# Fitting an antibody to a thioesterase surface of mixed polarity

How should a binder cover nonpolar side chains that lie among charged ones? Burying the first kind is usually favorable, while taking water away from the second is costly unless a polar partner replaces it. The target here, a thioesterase domain-containing protein from Actinomycetota, poses this problem with helices that mix leucine, methionine and isoleucine with acidic residues, bordered by loops.

Target sequence: MTTNSEEMRSLIDTGALTGGLGATMGIEVTEASAERVVARMPVEGNRQPYGLLHGGASCVLAESLGSIGSMIHADQFGRIAMGIEINATHHRSATQGHVTGVATPVHLGRTLATWDITITDDEDRKVCTSRLTCVLREAPKEA

The binder is an antibody Fv, made of chains VH and VL.

Starting design: VH: QVQLVQSGAEVKKPGASVKVSCKAFGYTFLFFSIHWVRQAPGQGLEWVGWIITALADTNYAQKFQGRVTMTRDTSISTAYMELSRLRSDDTAVYYCARQYISAGFSYIWGQGTMVTVSS VL: DIQMTQSPSSVSASVGDRVTIACRASESISNNLNWYQQRPGKAPQLLIYAASKLFSGVPSRFSGSGSGTDFTLTINSLQPEDFATYYCQQSNSYPTTFGGGTKLEIK

The two are predicted to dock like this:
Amino acid sequence: MTTNSEEMRSLIDTGALTGGLGATMGIEVTEASAERVVARMPVEGNRQPYGLLHGGASCVLAESLGSIGSMIHADQFGRIAMGIEINATHHRSATQGHVTGVATPVHLGRTLATWDITITDDEDRKVCTSRLTCVLREAPKEA
Amino acid sequence: QVQLVQSGAEVKKPGASVKVSCKAFGYTFLFFSIHWVRQAPGQGLEWVGWIITALADTNYAQKFQGRVTMTRDTSISTAYMELSRLRSDDTAVYYCARQYISAGFSYIWGQGTMVTVSS
Amino acid sequence: DIQMTQSPSSVSASVGDRVTIACRASESISNNLNWYQQRPGKAPQLLIYAASKLFSGVPSRFSGSGSGTDFTLTINSLQPEDFATYYCQQSNSYPTTFGGGTKLEIK
Repeated sequence: MTTNSEEMRSLIDTGALTGGLGATMGIEVTEASAERVVARMPVEGNRQPYGLLHGGASCVLAESLGSIGSMIHADQFGRIAMGIEINATHHRSATQGHVTGVATPVHLGRTLATWDITITDDEDRKVCTSRLTCVLREAPKEA
Repeated sequence: QVQLVQSGAEVKKPGASVKVSCKAFGYTFLFFSIHWVRQAPGQGLEWVGWIITALADTNYAQKFQGRVTMTRDTSISTAYMELSRLRSDDTAVYYCARQYISAGFSYIWGQGTMVTVSS
Repeated sequence: DIQMTQSPSSVSASVGDRVTIACRASESISNNLNWYQQRPGKAPQLLIYAASKLFSGVPSRFSGSGSGTDFTLTINSLQPEDFATYYCQQSNSYPTTFGGGTKLEIK
């Protein structure tokens, strides 16, 4: 890995790691490495029709966290990461404030990366647990 | 330090082609896109196009469609812009810049490559 | 294509002055508007992204405001290093387009 800590801080502070969907949903990455990725997401703006945090919004947060970790990992040997499977279990409703997602690696290989994601509310209670698997592939030579 | 370093100045005749290189140092090359922006002497900035370095997908301004080709070589972290059938109004400084696609801004720019087209 | 109209095309000011530069889009671009500073012979440098967010390391005397079609860059208490050309850029749709620039000159 040749990305220095100064560049990674800049990517975090500018929101460069969140992507367009993440920016729309208010996702804020606060920590990013191949060992751990952390982000927060507001409930407001991400509500389902009953007014609770949308379960799908938790899935987007989880996908984002694991994908960022996989990209950082894969770049070390010149590969790209693409998500191929996500699962999620929703344990508790969130009704206001924020949720915080933490991704930690389950397996970081050269062809696959698997992440565990835990999403908690402002009282540190589990809202969602998720696992993301990414395939790591050679960058295409042409489109 | 994170930087983009471009190839040197070029002098070309009308009708020729030019290929400008942009080598990335000190950052993750495959995460972002490389944009090409030109600036004619004494004029403003004009977007030429981009390449998504991970996917090799490109997008060219309509004005350049059919005359520009953007490529990259991931093994040496280098992007290229080739412009063919050059005209005198293609005389400009050509910049490469890293852009984070969803935010739409470029904070890392190459030093620029002057391309002069004269008979 | 989205046209970006920047005004004034030039301004003369003294160190310590407050300067505002306007940028208007031909259709709504939400907050997808960036500001760059360019010194002679140099590449542009990012000042402001997302209409109002200050890029890391940029002095707090720079600020941006606006949304939709009308945007403003404000420089409070000009310093000698601020004399340069300023460009806005819309990032809402491709082709991304720039304003014509505003040259800020010492009076």

All structures and binding effects described here are computed, not measured. Numbering runs sequentially along each chain, rather than by an antibody scheme. Binder residues carry a VH or VL label, and unlabelled residues belong to the target. Each mutant is made from, and compared with, the incumbent, the best design so far.

## 1. VH Phe31 to Asp

In CDR-H1, VH Phe31 rests against the target's Leu17, Met71 and Ile72. What happens when it becomes aspartate?

Prediction: The modelled interface deteriorates sharply, and no reliable binding pose emerges. A short, charged side chain is probably a poor substitute for a ring on this nonpolar patch. The starting design remains the incumbent.

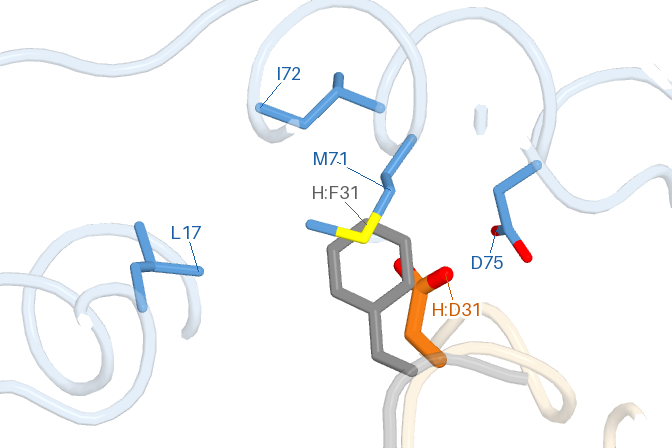
VH Phe31 to Asp, laid onto the earlier pose near Leu17, Met71, Ile72 and Asp75, with the old side chain gray, the new one orange and target residues blue. In every panel, a dashed line is a polar contact in that particular model; only those that persist from model to model count as bonds in the text.

## 2. VH Thr28 to Ser and VH Phe32 to Tyr

Also in CDR-H1, VH Thr28 touches and hydrogen-bonds to Asp75, while VH Phe32 lies against Leu11. What follows from removing a methyl group from one and adding a hydroxyl to the other?

Prediction: Predicted affinity rises, and both substitutions are carried forward. VH Ser28 keeps the bond to Asp75 and adds bonds to Thr3 and the Met1 backbone. VH Tyr32 still meets Leu11 and now hydrogen-bonds to Glu7. The added polar contacts may explain the gain, though neither substitution can be credited alone.

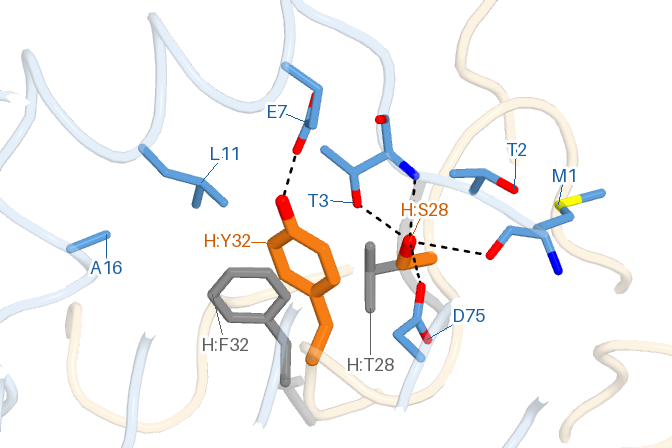
VH Thr28 to Ser and VH Phe32 to Tyr, with Met1, Thr3, Glu7, Leu11 and Asp75.

## 3. VH Leu55 to Ile and VH Asp57 to Lys

In CDR-H2, VH Leu55 grazes Ile80, Met82 and the target's C-terminal tail, and VH Asp57 just reaches Ala143. How does the loop respond to altered branching and a reversed charge?

Prediction: Predicted affinity falls steeply. The antibody adopts a different pose, with VH Ile55 against Ser10 and Thr14, and VH Lys57 hydrogen-bonded to Ser10. The pair may disfavor the original arrangement, but their effects cannot be separated.

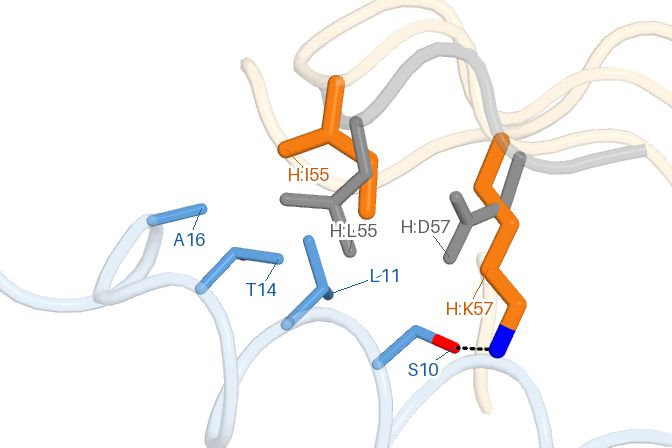
VH Leu55 to Ile and VH Asp57 to Lys near Ser10 and Thr14, with the old binder laid onto the new pose.

## 4. VH Asp57 to Ser

VH Asp57 has only that faint contact with Ala143. What if it alone changes, to a small, neutral serine?

Prediction: There is a large fall in predicted affinity, and the antibody cannot be placed with confidence. So faint a contact does not explain this; the aspartate may matter through loop shape or overall charge.

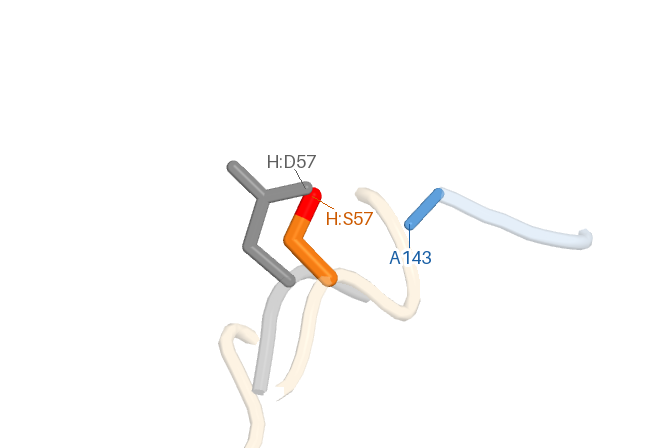
VH Asp57 to Ser, laid onto the earlier pose beside Ala143.

## 5. VH Ala54 to Leu

VH Ala54, in CDR-H2, lightly brushes Ile80, Ala139 and Pro140. What does a larger nonpolar side chain do here?

Prediction: The modelled interface deteriorates badly, leaving no dependable pose. Leucine may need more room than this position offers.

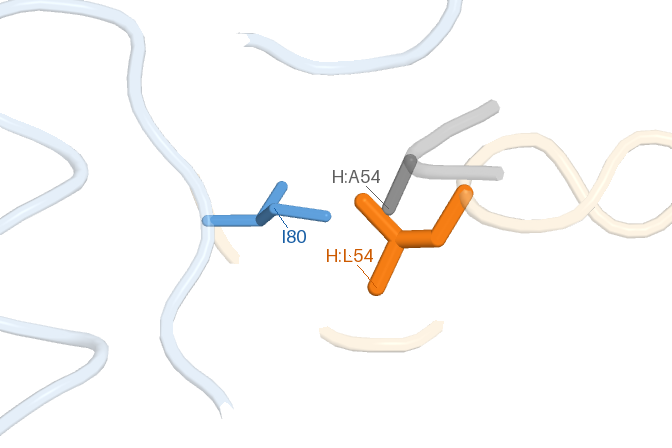
VH Ala54 to Leu, beside Ile80.

## 6. VL Tyr49 to Thr

The framework residue VL Tyr49 leans on Thr14 in a target helix. What comes of keeping a hydroxyl while removing the ring?

Prediction: Predicted affinity falls a long way. VL Thr49 makes no consistent target contact, the pose shifts, and VH Ser102 loses a hydrogen bond to the Ala16 backbone. The ring's reach probably helps hold the antibody in position.

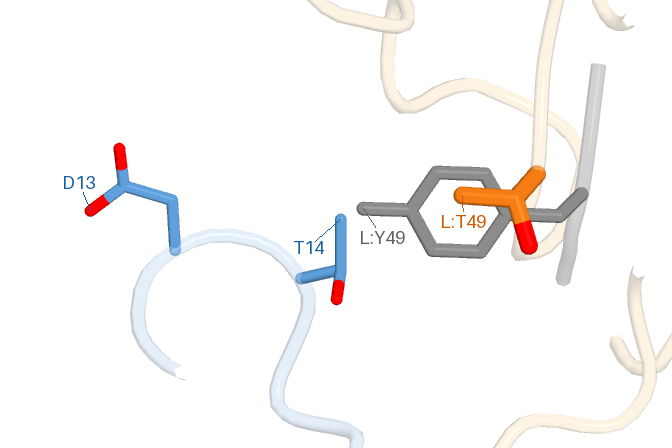
VL Tyr49 to Thr, with Asp13 and Thr14.

## 7. VH Tyr107 to Asp

VH Tyr107, in CDR-H3, hydrogen-bonds to Glu7. How does the design fare with an acidic residue in its place?

Prediction: The modelled interface improves greatly, making this mutant the incumbent. VH Asp107 has no lasting target contact, but other residues readjust. The VH Ser28 backbone bonds to Glu7, and VH Tyr100 bonds to Ser10 and settles against Thr14. Meanwhile VH Arg98 loses its salt bridge to Glu7, VH Leu30 its packing with Ala139, and VH Tyr100 its packing with Leu17. The benefit seems indirect, perhaps a better seating of the loops along the helix.

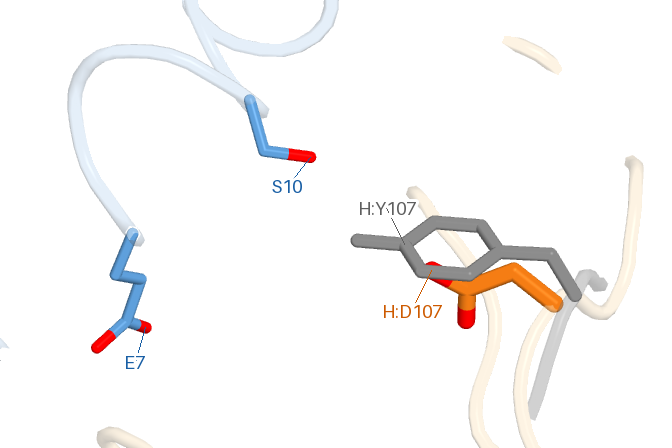
VH Tyr107 to Asp, with Glu7 and Ser10.

## 8. VH Phe31 to Asn

In the new incumbent, VH Phe31 sits against Met8, Met71 and Asp75. What is the effect of a polar but uncharged replacement?

Prediction: Predicted affinity falls sharply. VH Asn31 only skims Thr3, Met71 and Asp75. The packing and salt bridge given up in mutant 7 return, but the hydrogen bonds gained there disappear, and VH Tyr32 leaves Leu11. Asparagine probably lacks the nonpolar bulk to seat this loop.

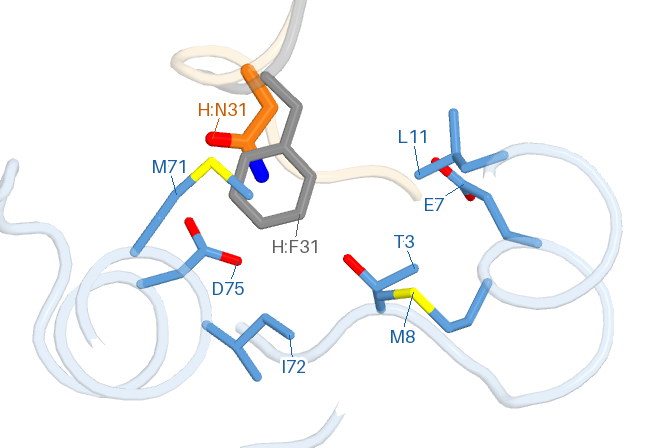
VH Phe31 to Asn, with Thr3, Met8, Met71 and Asp75.

## 9. VH Phe31 to Tyr and VH Leu55 to Asp

VH Phe31 contacts Met8, Met71 and Asp75, while VH Leu55 grazes Ile80 and the tail. What if the first gains a hydroxyl and the second becomes acidic?

Prediction: Together they make the modelled interface deteriorate severely. VH Tyr31 keeps Met71 and Asp75 and bonds to Thr3, but no longer lies against Met8. VH Asp55 hardly reaches the tail. VH Tyr32 loses Leu11, and VH Tyr100 trades Ser10 and Thr14 for Leu17. The hydroxyl may displace CDR-H1, the aspartate may repel Glu142, or both.

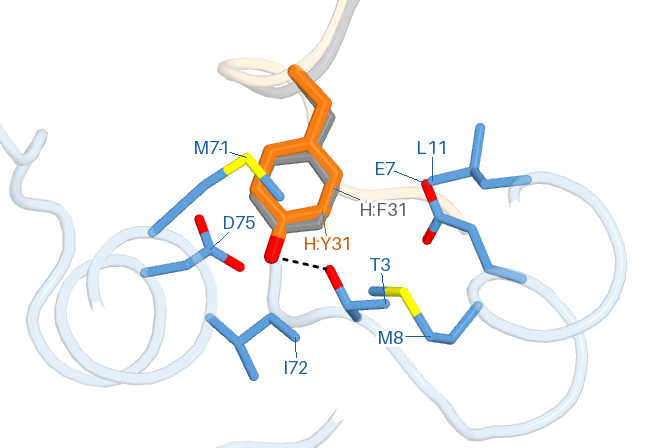
VH Phe31 to Tyr, with Thr3, Met8, Met71 and Asp75.

## 10. VH Phe31 to Arg

The partners of VH Phe31 include the acidic Asp75 as well as Met8 and Met71. How does a positive side chain compare?

Prediction: A steep fall in predicted affinity results. VH Arg31 forms a salt bridge with Asp75 and touches Met71, but loses Met8. As with asparagine, VH Tyr32 leaves Leu11 and the hydrogen bonds gained in mutant 7 vanish. Charge pairing apparently cannot replace the fit of the phenyl ring.

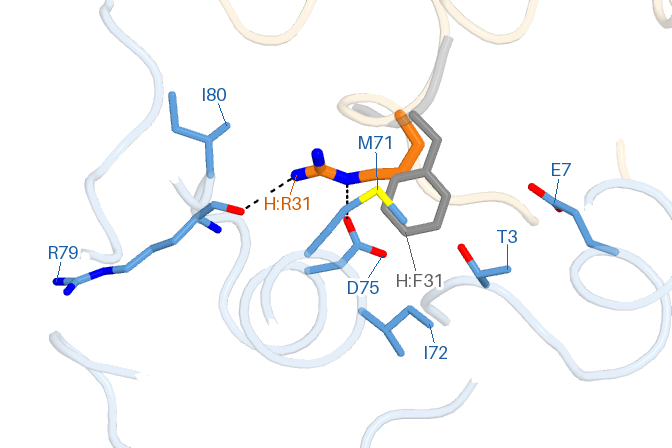
VH Phe31 to Arg, with Met71, Ile72 and Asp75.

## 11. VH Leu30 to Tyr

VH Leu30, in CDR-H1, makes glancing contact with Asp75, Gly78, Arg79, Ile80 and Ala139. What does a longer, aromatic side chain change?

Prediction: The modelled interface deteriorates greatly. Yet VH Tyr30 fits against Gly78, Arg79, Ile80 and Ala139 and bonds to the Gly78 backbone, while VH Ser102 gains a bond to the Gly19 backbone. These added contacts leave the result unexplained.

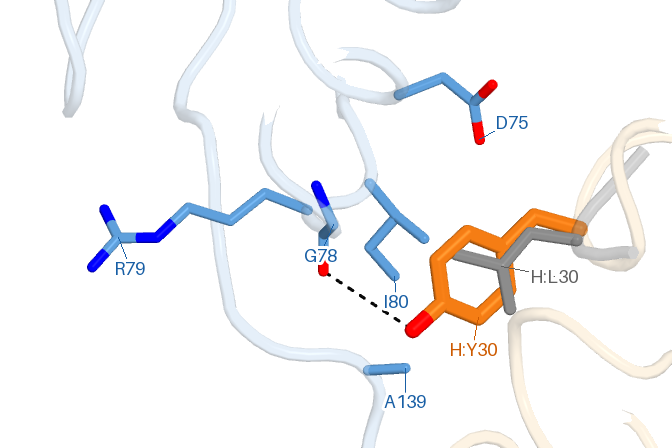
VH Leu30 to Tyr, with Gly78, Arg79, Ile80 and Ala139.

## 12. VH Ser28 to His and VH Tyr100 to Lys

VH Ser28 hydrogen-bonds to Glu7 and Asp75. In CDR-H3, VH Tyr100 bonds to Ser10 and covers Leu11, Thr14 and Ala16. What happens when both are replaced?

Prediction: Predicted affinity falls heavily, with no trustworthy pose to inspect. Histidine may crowd a small polar site, and lysine lacks tyrosine's flat packing surface. Either could be responsible.

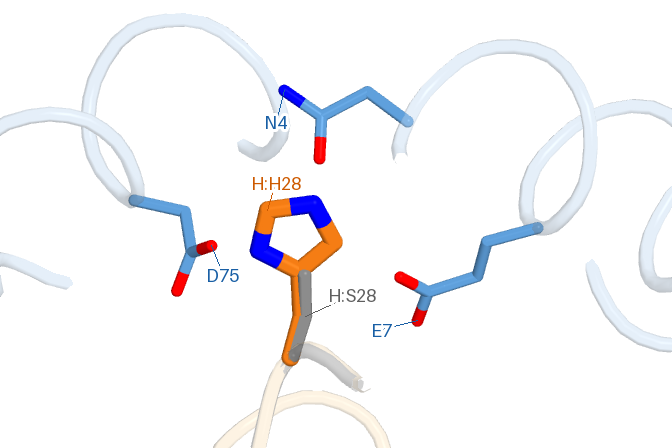
VH Ser28 to His, laid onto the earlier pose near Asn4, Glu7 and Asp75.

## 13. VH Ala56 to Ile

VH Ala56, in CDR-H2, rests on Glu142 in the tail. How does a bulkier, branched residue fare?

Prediction: The modelled interface deteriorates. VH Ile56 meets Pro140 instead, and the framework residue VH Arg72 loses its hydrogen bond to the Lys141 backbone. The extra bulk probably nudges the tail out of place.

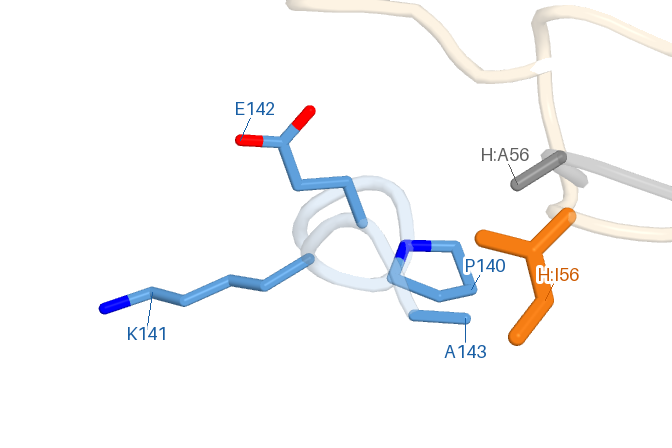
VH Ala56 to Ile, with Pro140, Lys141, Glu142 and Ala143.

## 14. VH Ile34 to Met and VH Ile52 to Met

Neither VH Ile34 in CDR-H1 nor VH Ile52 in CDR-H2 touches the target consistently. What follows when both become the more flexible methionine?

Prediction: Predicted affinity falls. The methionines also lack steady contact, but VH Leu55 now presses on Pro140 and VH Ala56 loses Glu142. One or both substitutions may alter how CDR-H2 is supported.

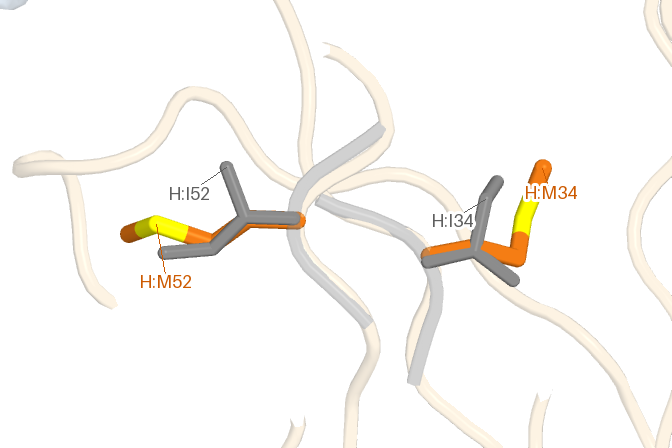
VH Ile34 to Met and VH Ile52 to Met, with no target residue close enough to draw.

## 15. VH Gln99 to Thr

VH Gln99, in CDR-H3, has no persistent contact with the target. What does a shorter, branched polar residue do there?

Prediction: Predicted affinity rises, and the substitution is kept. VH Thr99 does not engage the target either, but VH Phe31 gains contact with Leu11 and VH Ser102 bonds to the Gly20 backbone. Threonine may favor a loop shape that presents other residues better.

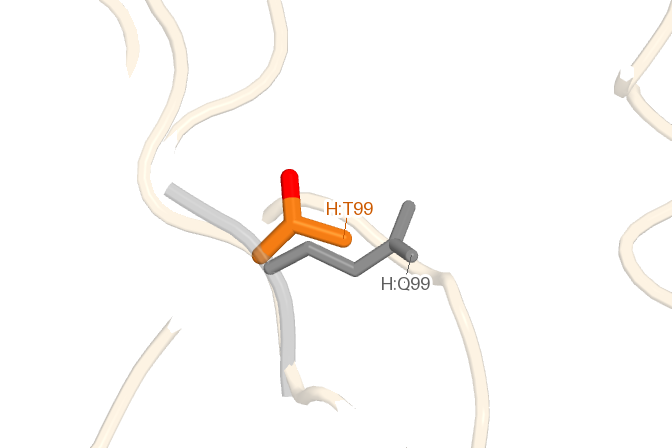
VH Gln99 to Thr, with no target residue near enough to show.

## What the predictions favor

The best design overall is mutant 15, which carries VH Thr28 to Ser, VH Phe32 to Tyr, VH Gln99 to Thr and VH Tyr107 to Asp. Its predicted affinity is far above that of the start, and its interface is modelled with confidence.

Final design: VH: QVQLVQSGAEVKKPGASVKVSCKAFGYSFLFYSIHWVRQAPGQGLEWVGWIITALADTNYAQKFQGRVTMTRDTSISTAYMELSRLRSDDTAVYYCARTYISAGFSDIWGQGTMVTVSS VL: DIQMTQSPSSVSASVGDRVTIACRASESISNNLNWYQQRPGKAPQLLIYAASKLFSGVPSRFSGSGSGTDFTLTINSLQPEDFATYYCQQSNSYPTTFGGGTKLEIK

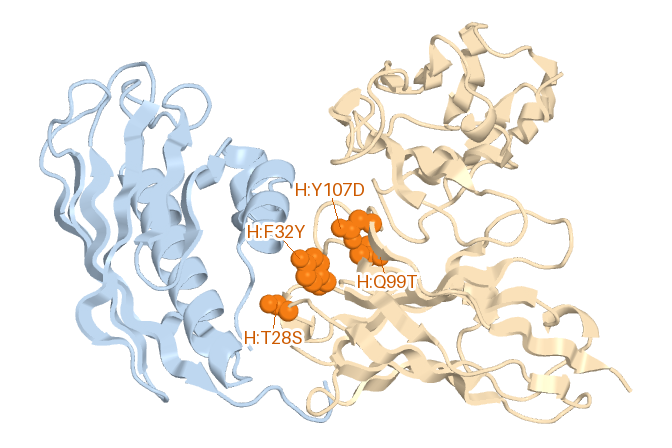
The whole final complex, with the target pale blue, the binder pale orange and side chains that differ from the start as orange spheres.

The predictions favor aromatic rings over the target's helices, with hydroxyl groups meeting the polar residues alongside. VH Phe31 covers Leu11, Met71 and Asp75. VH Tyr32 and VH Tyr100 both lie on Leu11 while bonding to Glu7 and Ser10, respectively, and VH Tyr100, VH Phe105 and VL Tyr49 gather around Thr14. The small VH Ser28 links Glu7 and Asp75.

Along the target's loops, the favored design bonds to backbone: VH Ser102 to Gly20, and VH Arg72 to Pro140 and Lys141. CDR-H2 scores best with small alanines at VH 54 and 56 and aspartate at VH 57. Threonine at VH 99 and aspartate at VH 107 appear to help indirectly.

The predictions argue against polar or charged replacements for VH Phe31, removing the ring of VL Tyr49, adding bulk at VH 30, 54 or 56, and exchanging both VH Ile34 and VH Ile52 for methionine. They favor preserving the fit of the aromatic rings over gaining a salt bridge at its expense.